# Reading the interface between an antibody and Rof

The starting design is an antibody Fv modelled against Rof, a transcriptional antiterminator from Acidiferrobacter. Every structure and binding effect described here is a computed prediction, not a measurement.

Target sequence: MDDTYRPIPCAVQDRYERAIITGQPLSLDWSSGDLRLNDRVRILDLETAQGAEYVRFADRHGRIHRVRLDHVRLHDDP

Starting design: VH: EVQLQESGPSLVKPSQTLSLTCSVTGDILRSSAWSWIRKFPGNKLEYMGYIRRSGSTTYHPSLKSRISITRDTSKNQYYLQLNSVTTEDTATYYCARILSNYWGQGTSVTVSS VL: DIVLTQSPATLSVTPGDSVSLSCRASQSVESVLHWYQQKSHESPRLLIKYASILNSGIPSRFSGSGSGTDFTLSINSVETEDFGMYFCQQIDEQGMTFGGGTKLEIK

A model of the two together, with the target as the first chain:
């Protein structure tokens, strides 16, 4: 089973950075264990660890998540 | 652990250019956005500007005509240049990763004849 | 150009008191307002992101509230290490500013 981190496109990473700076919420889908989750979230930080990148974000209930970027899907906003 | 350290002159004459270096360890510059902040006598803070992951910059409007923030990703350093300084530029200068607790210890710069 | 006005300029309290510090923006910043602490001879420390999200490692006695133009930083049961300067901050793609600060000092 290959769980090797695969970098996401630079343009998508720049969208996360812009959301950190502007505070604009983003619509994300992600997995937590066996659950598939989605919410409109506040991006808190981008982190690099052990050759992978992670996004830290707060959901609308204030819970903090830390998810590897290749396990997150960012929806386009109109 | 991410660490930042400012370096540069502590005394600069009026009309000269102030040049400061921020050396970053424990993180790479392309992973985040990086900023310069200064504290004036009287405990007033001014956010001077930042450089993004892309290399693009945003500057405080009052400084835009005389500020430059650049980086050298191979040295993991980023830089402040502030042209045409006056005594009003006397401050403690900090480098920091944007919206974080990763700050340098600050470097005191006096602009005086 | 956004102006952040902090009040009071100085707040004198005894350890154990609970306090609230105000920050008012000249125009709406929605919830995009941050709070920093700076003690003497130290670098600023980020306490609160986006009005109400406690930064990692910050004690739970700190909290933030507000949206639009009026924001509050609250410290429940002030401790001796909490004395120092407190700044609100706004940043976006077009503007960046700090408030003038509130000094929290021992009575």
């Amino acid at each position: 089973m290959d769980d090797t981190y695969r970098p996401i496109p630079c343009a998508v990473q720049d969208r996360y950075e812009r959301a950190i700076i502007t505070g604009q919420p983003l619509s994300l889908d992600w997995s937590s264990g066996d659950l598939r989750l989605n919410d409109r979230v506040r991006i808190l930080d981008l982190e690099t660890a052990q050759g992978a990148e992670y996004v830290r974000f707060a959901d609308r209930h204030g819970r903090i998540h830390r998810v590897r970027l290749d396990h997150v899907r960012l929806h386009d906003d109109p | 652990e991410v660490q930042l350290q400012e370096s540069g002159p502590s005394l600069v004459k009026p009309s000269q250019t102030l040049s400061l270096t921020c050396s970053v360890t424990g993180d790479i510059l392309r992973s985040s956005a990086w900023s310069w902040i200064r504290k004036f006598p009287g405990n007033k803070l001014e956010y001077m500007g930042y450089i993004r992951r892309s290399g693009s910059t945003t500057y405080h409007p009052s400084l835009k005509s005389r500020i430059s923030i650049t980086r050298d990703t191979s040295k993991n350093q980023y830089y402040l240049q502030l042209n045409s300084v006056t005594t009003e530029d006397t401050a403690t200068y900090y480098c920091a990763r944007i919206l974080s607790n990763y700050w340098g210890q600050g470097t005191s710069v006096t602009v005086s004849s | 150009d956004i102006v952040l006005t902090q009040s009071p300029a100085t707040l004198s309290v005894t350890p154990g008191d609970s306090v609230s510090l105000s920050c008012r923006a000249s125009q709406s910043v929605e919830s995009v307002l941050h709070w920093y602490q700076q003690k003497s001879h130290e670098s600023p420390r980020l306490l609160i992101k986006y009005a109400s999200i406690l930064n990692s490692g910050i004690p739970s006695r700190f909290s933030g509230s507000g949206s639009g133009t009026d924001f509050t930083l609250s410290i429940n049961s002030v401790e001796t290490e909490d004395f120092g300067m407190y700044f609100c901050q706004q940043i976006d793609e077009q503007g960046m500013t700090f408030g003038g600060g509130t000094k929290l000092e021992i009575k």

Antibody residues carry the prefix H: (heavy chain) or L: (light chain) and are numbered sequentially along each chain. Residues without a prefix belong to the target.

The Fv sits across a helix and a neighbouring strand. On the helix, H:R52 and H:R53 meet E17, H:Y50 and H:I98 cover I21, H:L99 rests on I20, and L:E93 pairs with R18. Along the strand, L:K49, L:Y50 and L:I53 gather around L44, while H:R97 forms a salt bridge with D45.

Each variant is built on the best design so far, called the parent sequence, and is compared with it.

## Around the target helix

The first variant combines L:Y50V with L:E93D and shows a large predicted loss of affinity relative to the parent sequence. L:Y50 hydrogen-bonds to the backbone of I20 and I43 and lies against G23, R42 and L44. Valine has neither the hydroxyl nor the broad ring, and the shorter aspartate may struggle to keep the salt bridge from L:E93 to R18. The variant cannot be placed reliably on the target, so these reasons are inferred from the parent's contacts.

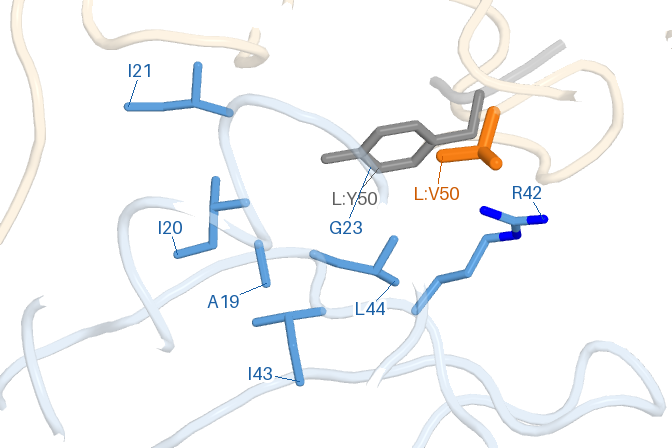
L:Y50V near I20, G23, R42, I43 and L44, with the old side chain gray, the new one orange and target residues blue. In every panel, a dashed line is a polar contact in that particular model; the text follows the consensus of the predictions, so the two can differ.

The computed effect of H:S54G with H:L99F on binding is strongly unfavorable. H:S54 only grazes D14, whereas H:L99 makes a hydrophobic contact with I20. No dependable arrangement emerges for the variant. The rigid phenylalanine ring may crowd the helix, or glycine may loosen CDR-H2.

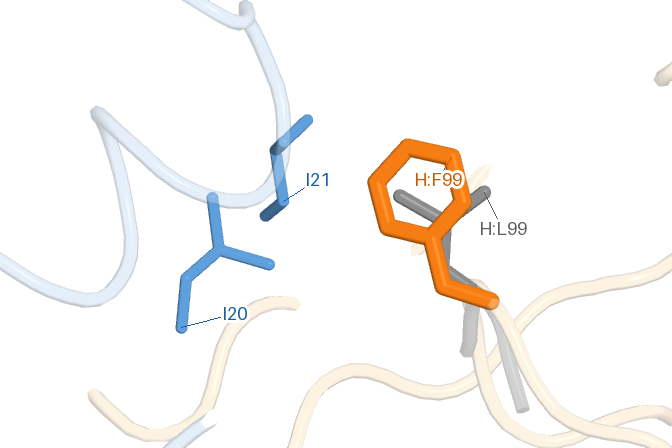
H:L99F beside target residues I20 and I21.

In the variant carrying H:R53A and L:I91E, the predicted interaction is greatly weakened. H:R53 hydrogen-bonds to Q13, contacts E17 and forms a salt bridge with E53, and alanine lacks its reach and charge. Glutamate at L:91 meanwhile brings a charge near the hydrophobic I21. Either could explain why the modelled binder finds no clear position.

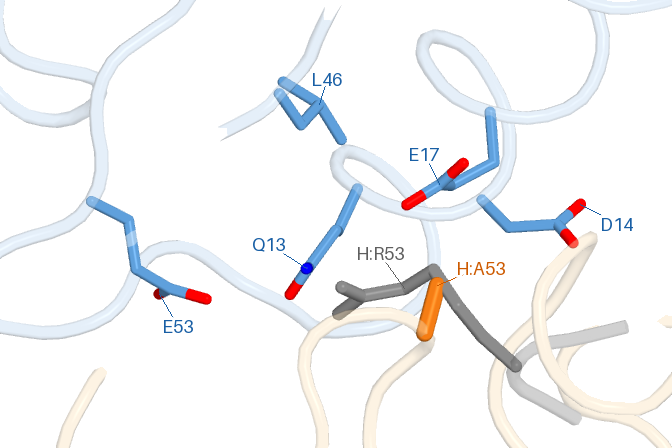
H:R53A with Q13, D14, E17, L46 and E53.

The H:R53L and H:L99M variant is expected to bind far less avidly than the parent sequence. Its placement is uncertain, but leucine, though bulkier than alanine, still cannot supply arginine's polar bonds to Q13 and E53. The flexible methionine may also fit I20 less well than H:L99 does.

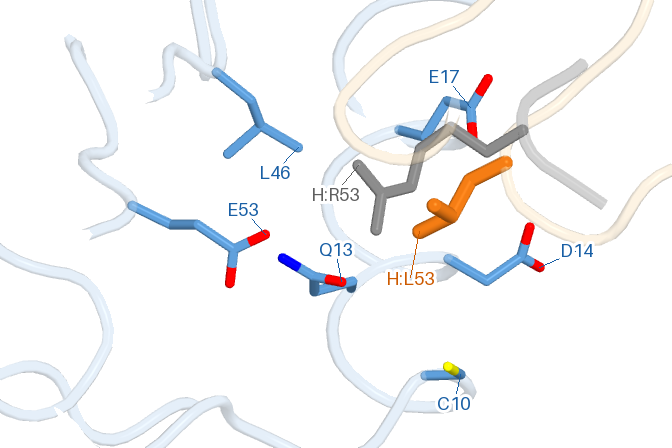
H:R53L among C10, Q13, D14, E17, L46 and E53.

Compared with the parent sequence, the binder carrying H:R52W and L:I91V shows a steep drop in predicted affinity. H:R52 lies against E17, where positive charge complements an acidic surface and a bulky, neutral tryptophan probably does not. Valine may also give up the slight contact of L:I91 with I21. The new complex is too uncertain to separate these possibilities.

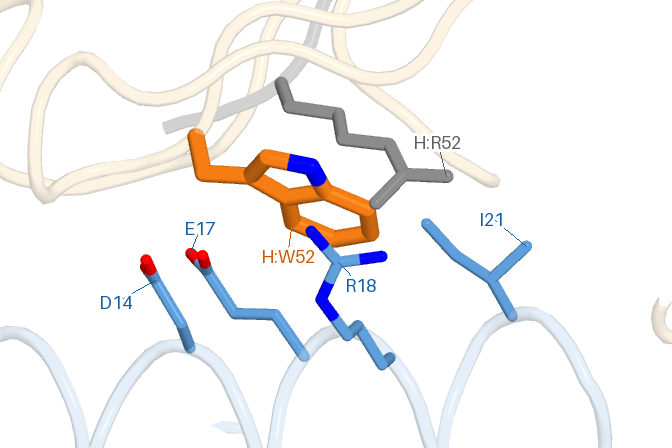
H:R52W facing D14, E17, R18 and I21.

Pairing H:Y50S with L:S31R has a strongly unfavorable predicted effect on binding. Serine is too small to replace the ring of H:Y50 over I21. Arginine puts a positive charge where L:S31 brushes R42, inviting repulsion. Both are plausible costs, although the variant yields no trustworthy structure in which to check them.

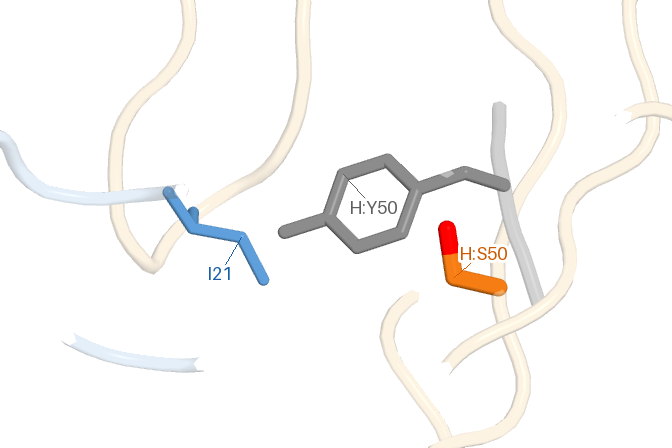
H:Y50S next to target residue I21.

With H:R53P and L:Y50K, the modelled interaction is much weaker. These changes remove both the arginine that reaches Q13 and E53 and the tyrosine that links helix to strand, and the binding geometry becomes unclear. Proline may also distort CDR-H2, while lysine would sit near the like-charged R42.

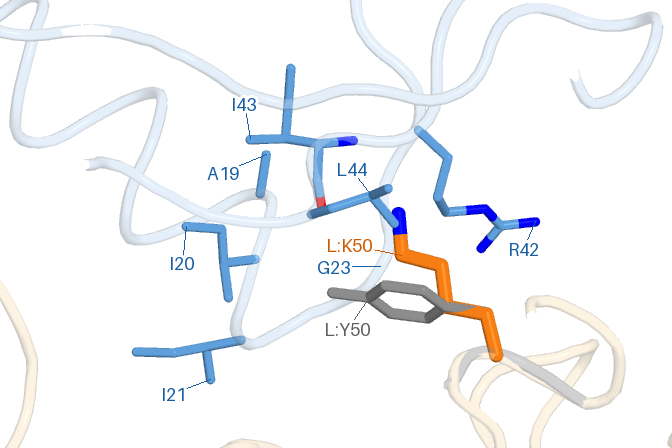
L:Y50K, overlaid on the parent's pose, near I20, G23, R42, I43 and L44.

## The strand and the end of the helix

A variant with L:V32I and L:K49E is predicted to bind far less tightly than the parent sequence. L:V32 fits against T22 and G23, where there may be little room for an extra carbon. L:K49, a framework residue, donates a hydrogen bond to the backbone of L44, which a charged glutamate cannot do. The new contacts cannot be assigned with confidence.

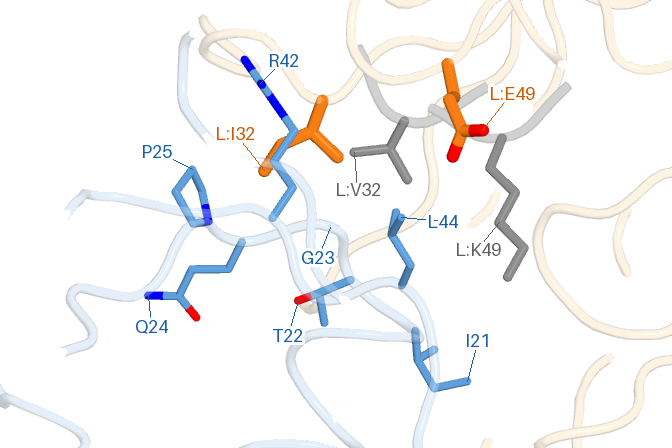
L:V32I and L:K49E with T22, G23, R42, L44 and their neighbours.

The binder carrying L:S31D and L:I91Q shows a loss of predicted affinity, though a milder one than in the preceding variants. Both original residues are peripheral, with L:S31 just reaching R42 and L:I91 just reaching I21. Aspartate should complement R42, so a polar glutamine beside I21 is the more natural suspect. Without a settled structure or a single-change variant, that remains a guess.

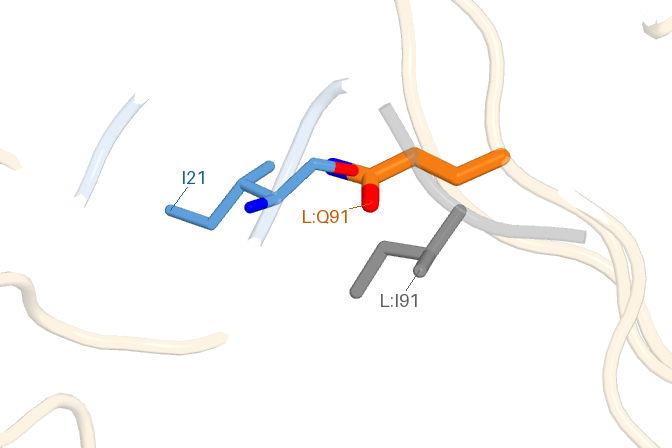
L:I91Q beside I21, with the variant superimposed on the parent's pose.

For L:Y50M with L:I53P, the computed effect on binding is strongly unfavorable. In the parent sequence, both positions press against R42 and L44. Methionine is hydrophobic but cannot reproduce the tyrosine's hydrogen bonds, and proline may bend CDR-L2 away from the strand. No convincing bound arrangement appears.

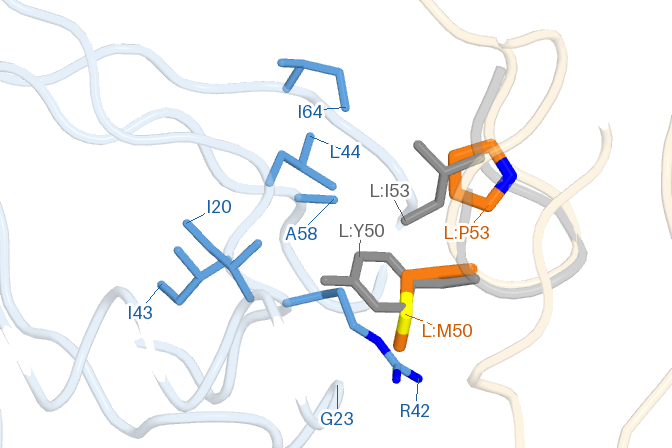
L:Y50M and L:I53P, overlaid on the parent's pose, near I20, G23, R42, I43 and L44.

In the H:R97D and L:I53L variant, the interaction is predicted to weaken sharply. Aspartate turns the salt-bridge partner of D45 into a like charge, while leucine reshapes the side chain that meets R42 and L44. The charge reversal looks the more disruptive, but the changes come together and the resulting complex is poorly defined.

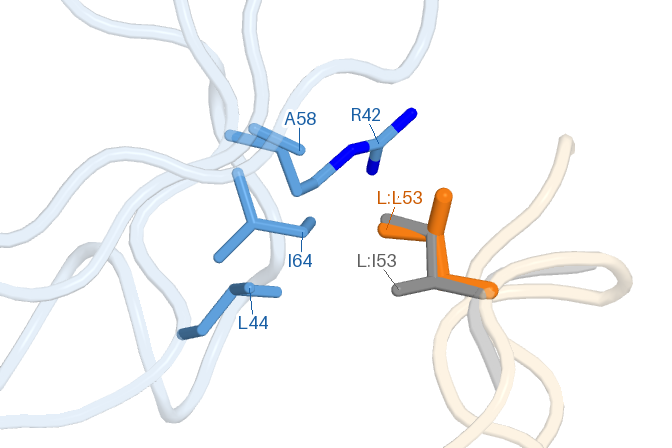
L:I53L, placed on the parent's pose, with R42, L44, A58 and I64.

The variant combining L:Y50D and L:I91V is expected to bind much less avidly than the parent sequence. Aspartate might seem a good partner for R42, but it sacrifices the ring that covers G23, R42 and L44. Valine again trims the side chain near I21, and the model gives no reliable fit. Valine, lysine, methionine and aspartate at L:50 all accompany large predicted losses, which suggests that tyrosine matters, although each comes with a second change.

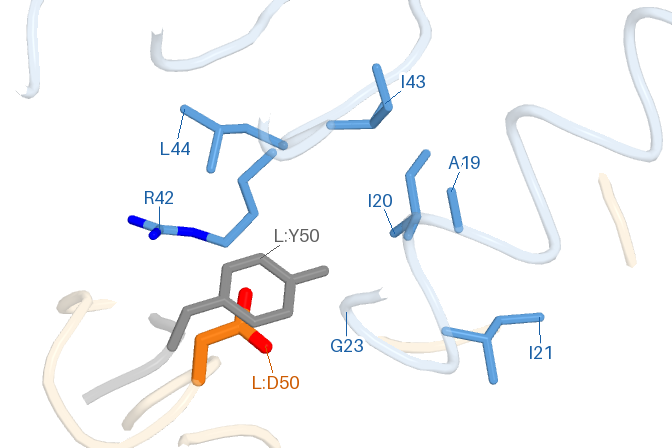
L:Y50D among I20, G23, R42, I43 and L44.

Relative to the parent sequence, the binder with L:V32R and L:D92Y shows a large computed loss of affinity. The compact L:V32 sits close to T22 and G23, and L:D92 only skims I21. Larger side chains may overfill the space at the end of the helix, though where they would lie is unresolved.

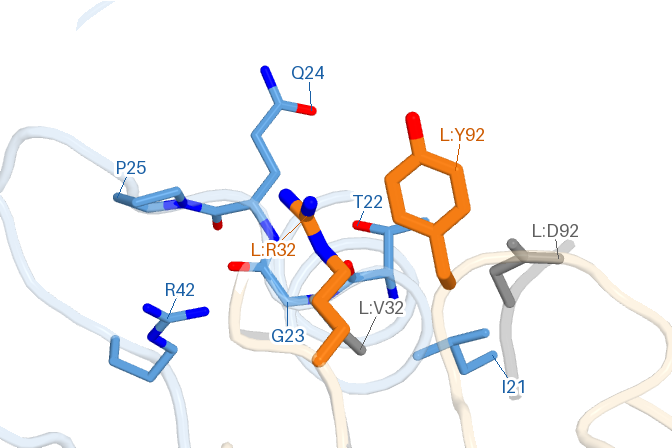
L:V32R and L:D92Y, superimposed on the parent's pose, near I21, T22, G23 and R42.

Combining L:S31D with L:K49W has a favorable predicted effect on binding. L:D31 turns a glancing contact with R42 into a salt bridge. L:W49 gives up the lysine's backbone hydrogen bond and instead lies against L44, which L:I53 no longer touches. Elsewhere, H:D27 gains contact with E47 and a hydrogen bond to the backbone of T48, and H:I28 also meets T48.

The new charge pair plausibly helps, but L:S31D also appears in the earlier loss with L:I91Q, so it does not guarantee a gain. Both changes are carried forward into the new parent sequence.

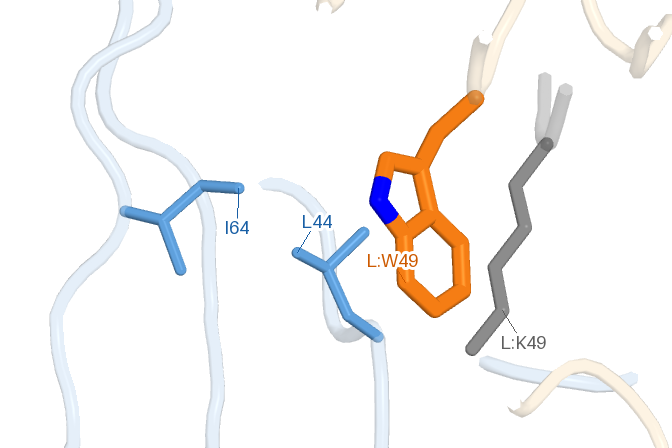
L:K49W beside target residues L44 and I64.

## CDR-H1 and its surroundings

In the variant with H:A33L and L:W49K, the predicted interaction is greatly strengthened. H:A33 scarcely reaches E17, whereas leucine lies across E17, I20 and I21, probably filling space over the hydrophobic face of the helix. The restored L:K49 again hydrogen-bonds to the backbone of L44. The binder also shifts: H:D27 trades its contact with E47 and bond to T48 for contact with A49 and hydrogen bonds to the backbone of Q50 and G51, while H:I28 leaves T48.

Leucine's added packing is an attractive explanation, but its contribution cannot be separated from the lysine's return. This variant, which keeps L:D31, becomes the parent sequence.

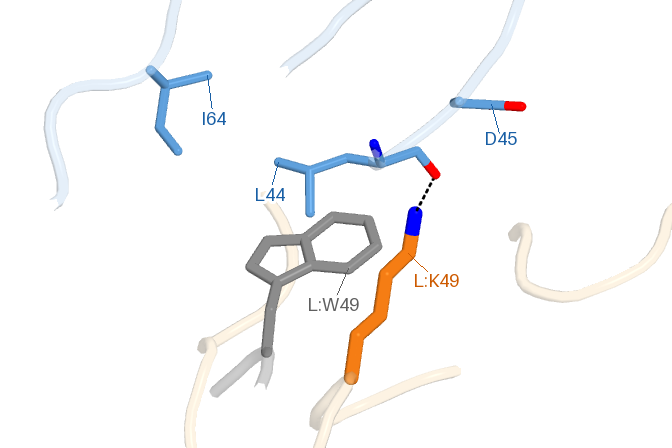
L:W49K with L44, D45 and I64.

The H:L29I and H:S54K variant is predicted to bind less avidly than this parent sequence. H:L29 nestles against Y5, A52 and E53, but isoleucine, which branches closer to the backbone, keeps no consistent target contact. H:D27 also loses its hold on A49, Q50 and G51. In exchange, H:K54 forms a salt bridge with D14 where serine has no steady partner, H:S31 hydrogen-bonds to T48, and H:R53 meets E17. The losses along CDR-H1 appear to outweigh these gains, and neither change is kept.

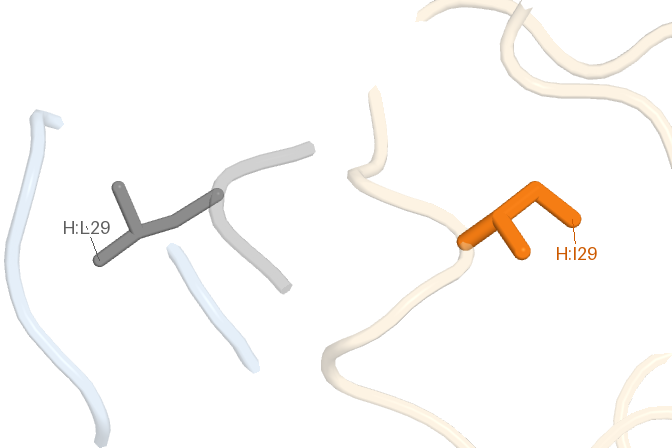
H:L29I, with the parent overlaid on the new pose and no target residue close enough to draw.

## The whole interface

The best design overall is the one produced by H:A33L and L:W49K. Because L:49 is back to lysine, it differs from the start only by H:A33L and L:S31D. It is predicted to bind far better than the starting design, and its interface is modelled with moderate confidence.

Final design: VH: EVQLQESGPSLVKPSQTLSLTCSVTGDILRSSLWSWIRKFPGNKLEYMGYIRRSGSTTYHPSLKSRISITRDTSKNQYYLQLNSVTTEDTATYYCARILSNYWGQGTSVTVSS VL: DIVLTQSPATLSVTPGDSVSLSCRASQSVEDVLHWYQQKSHESPRLLIKYASILNSGIPSRFSGSGSGTDFTLSINSVETEDFGMYFCQQIDEQGMTFGGGTKLEIK

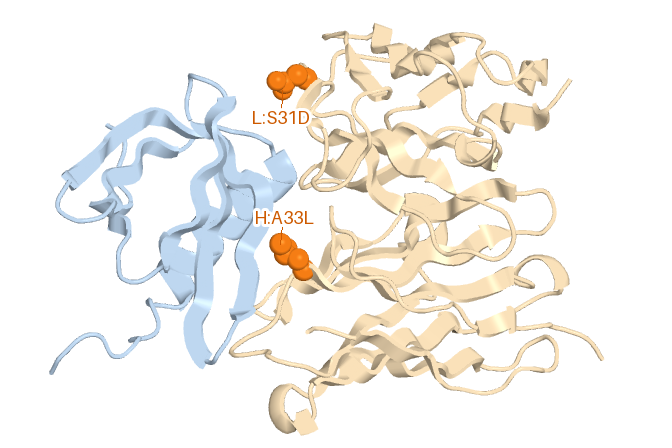
The final complex, with the target pale blue, the binder pale orange and the side chains from H:A33L and L:S31D as orange spheres.

The predictions favor a binder that covers I20 and I21 with hydrophobic side chains, here H:L33, H:Y50 and L:I91, and surrounds that patch with complementary charges. H:R52 pairs with D14 and E17, H:R97 with D45, L:E93 with R18, and L:D31 with R42. They also favor hydrogen bonds to the target's exposed backbone, from tyrosine at L:50, lysine at L:49 and aspartate at H:27. Leucine at H:29 against Y5, A52 and E53, arginine at H:53 beside Q13, and a compact valine at L:32 against T22 complete the fit.

Since every variant changes two positions, advice on any single residue is an inference. With that caution, the predictions argue against replacing L:Y50, H:Y50 or the interface arginines, placing like charges beside R42 or D45, adding bulk at L:32, and putting polar side chains at L:91. Even a swap as mild as leucine to isoleucine may cost a loop its fit, and a new salt bridge elsewhere may not make up for it.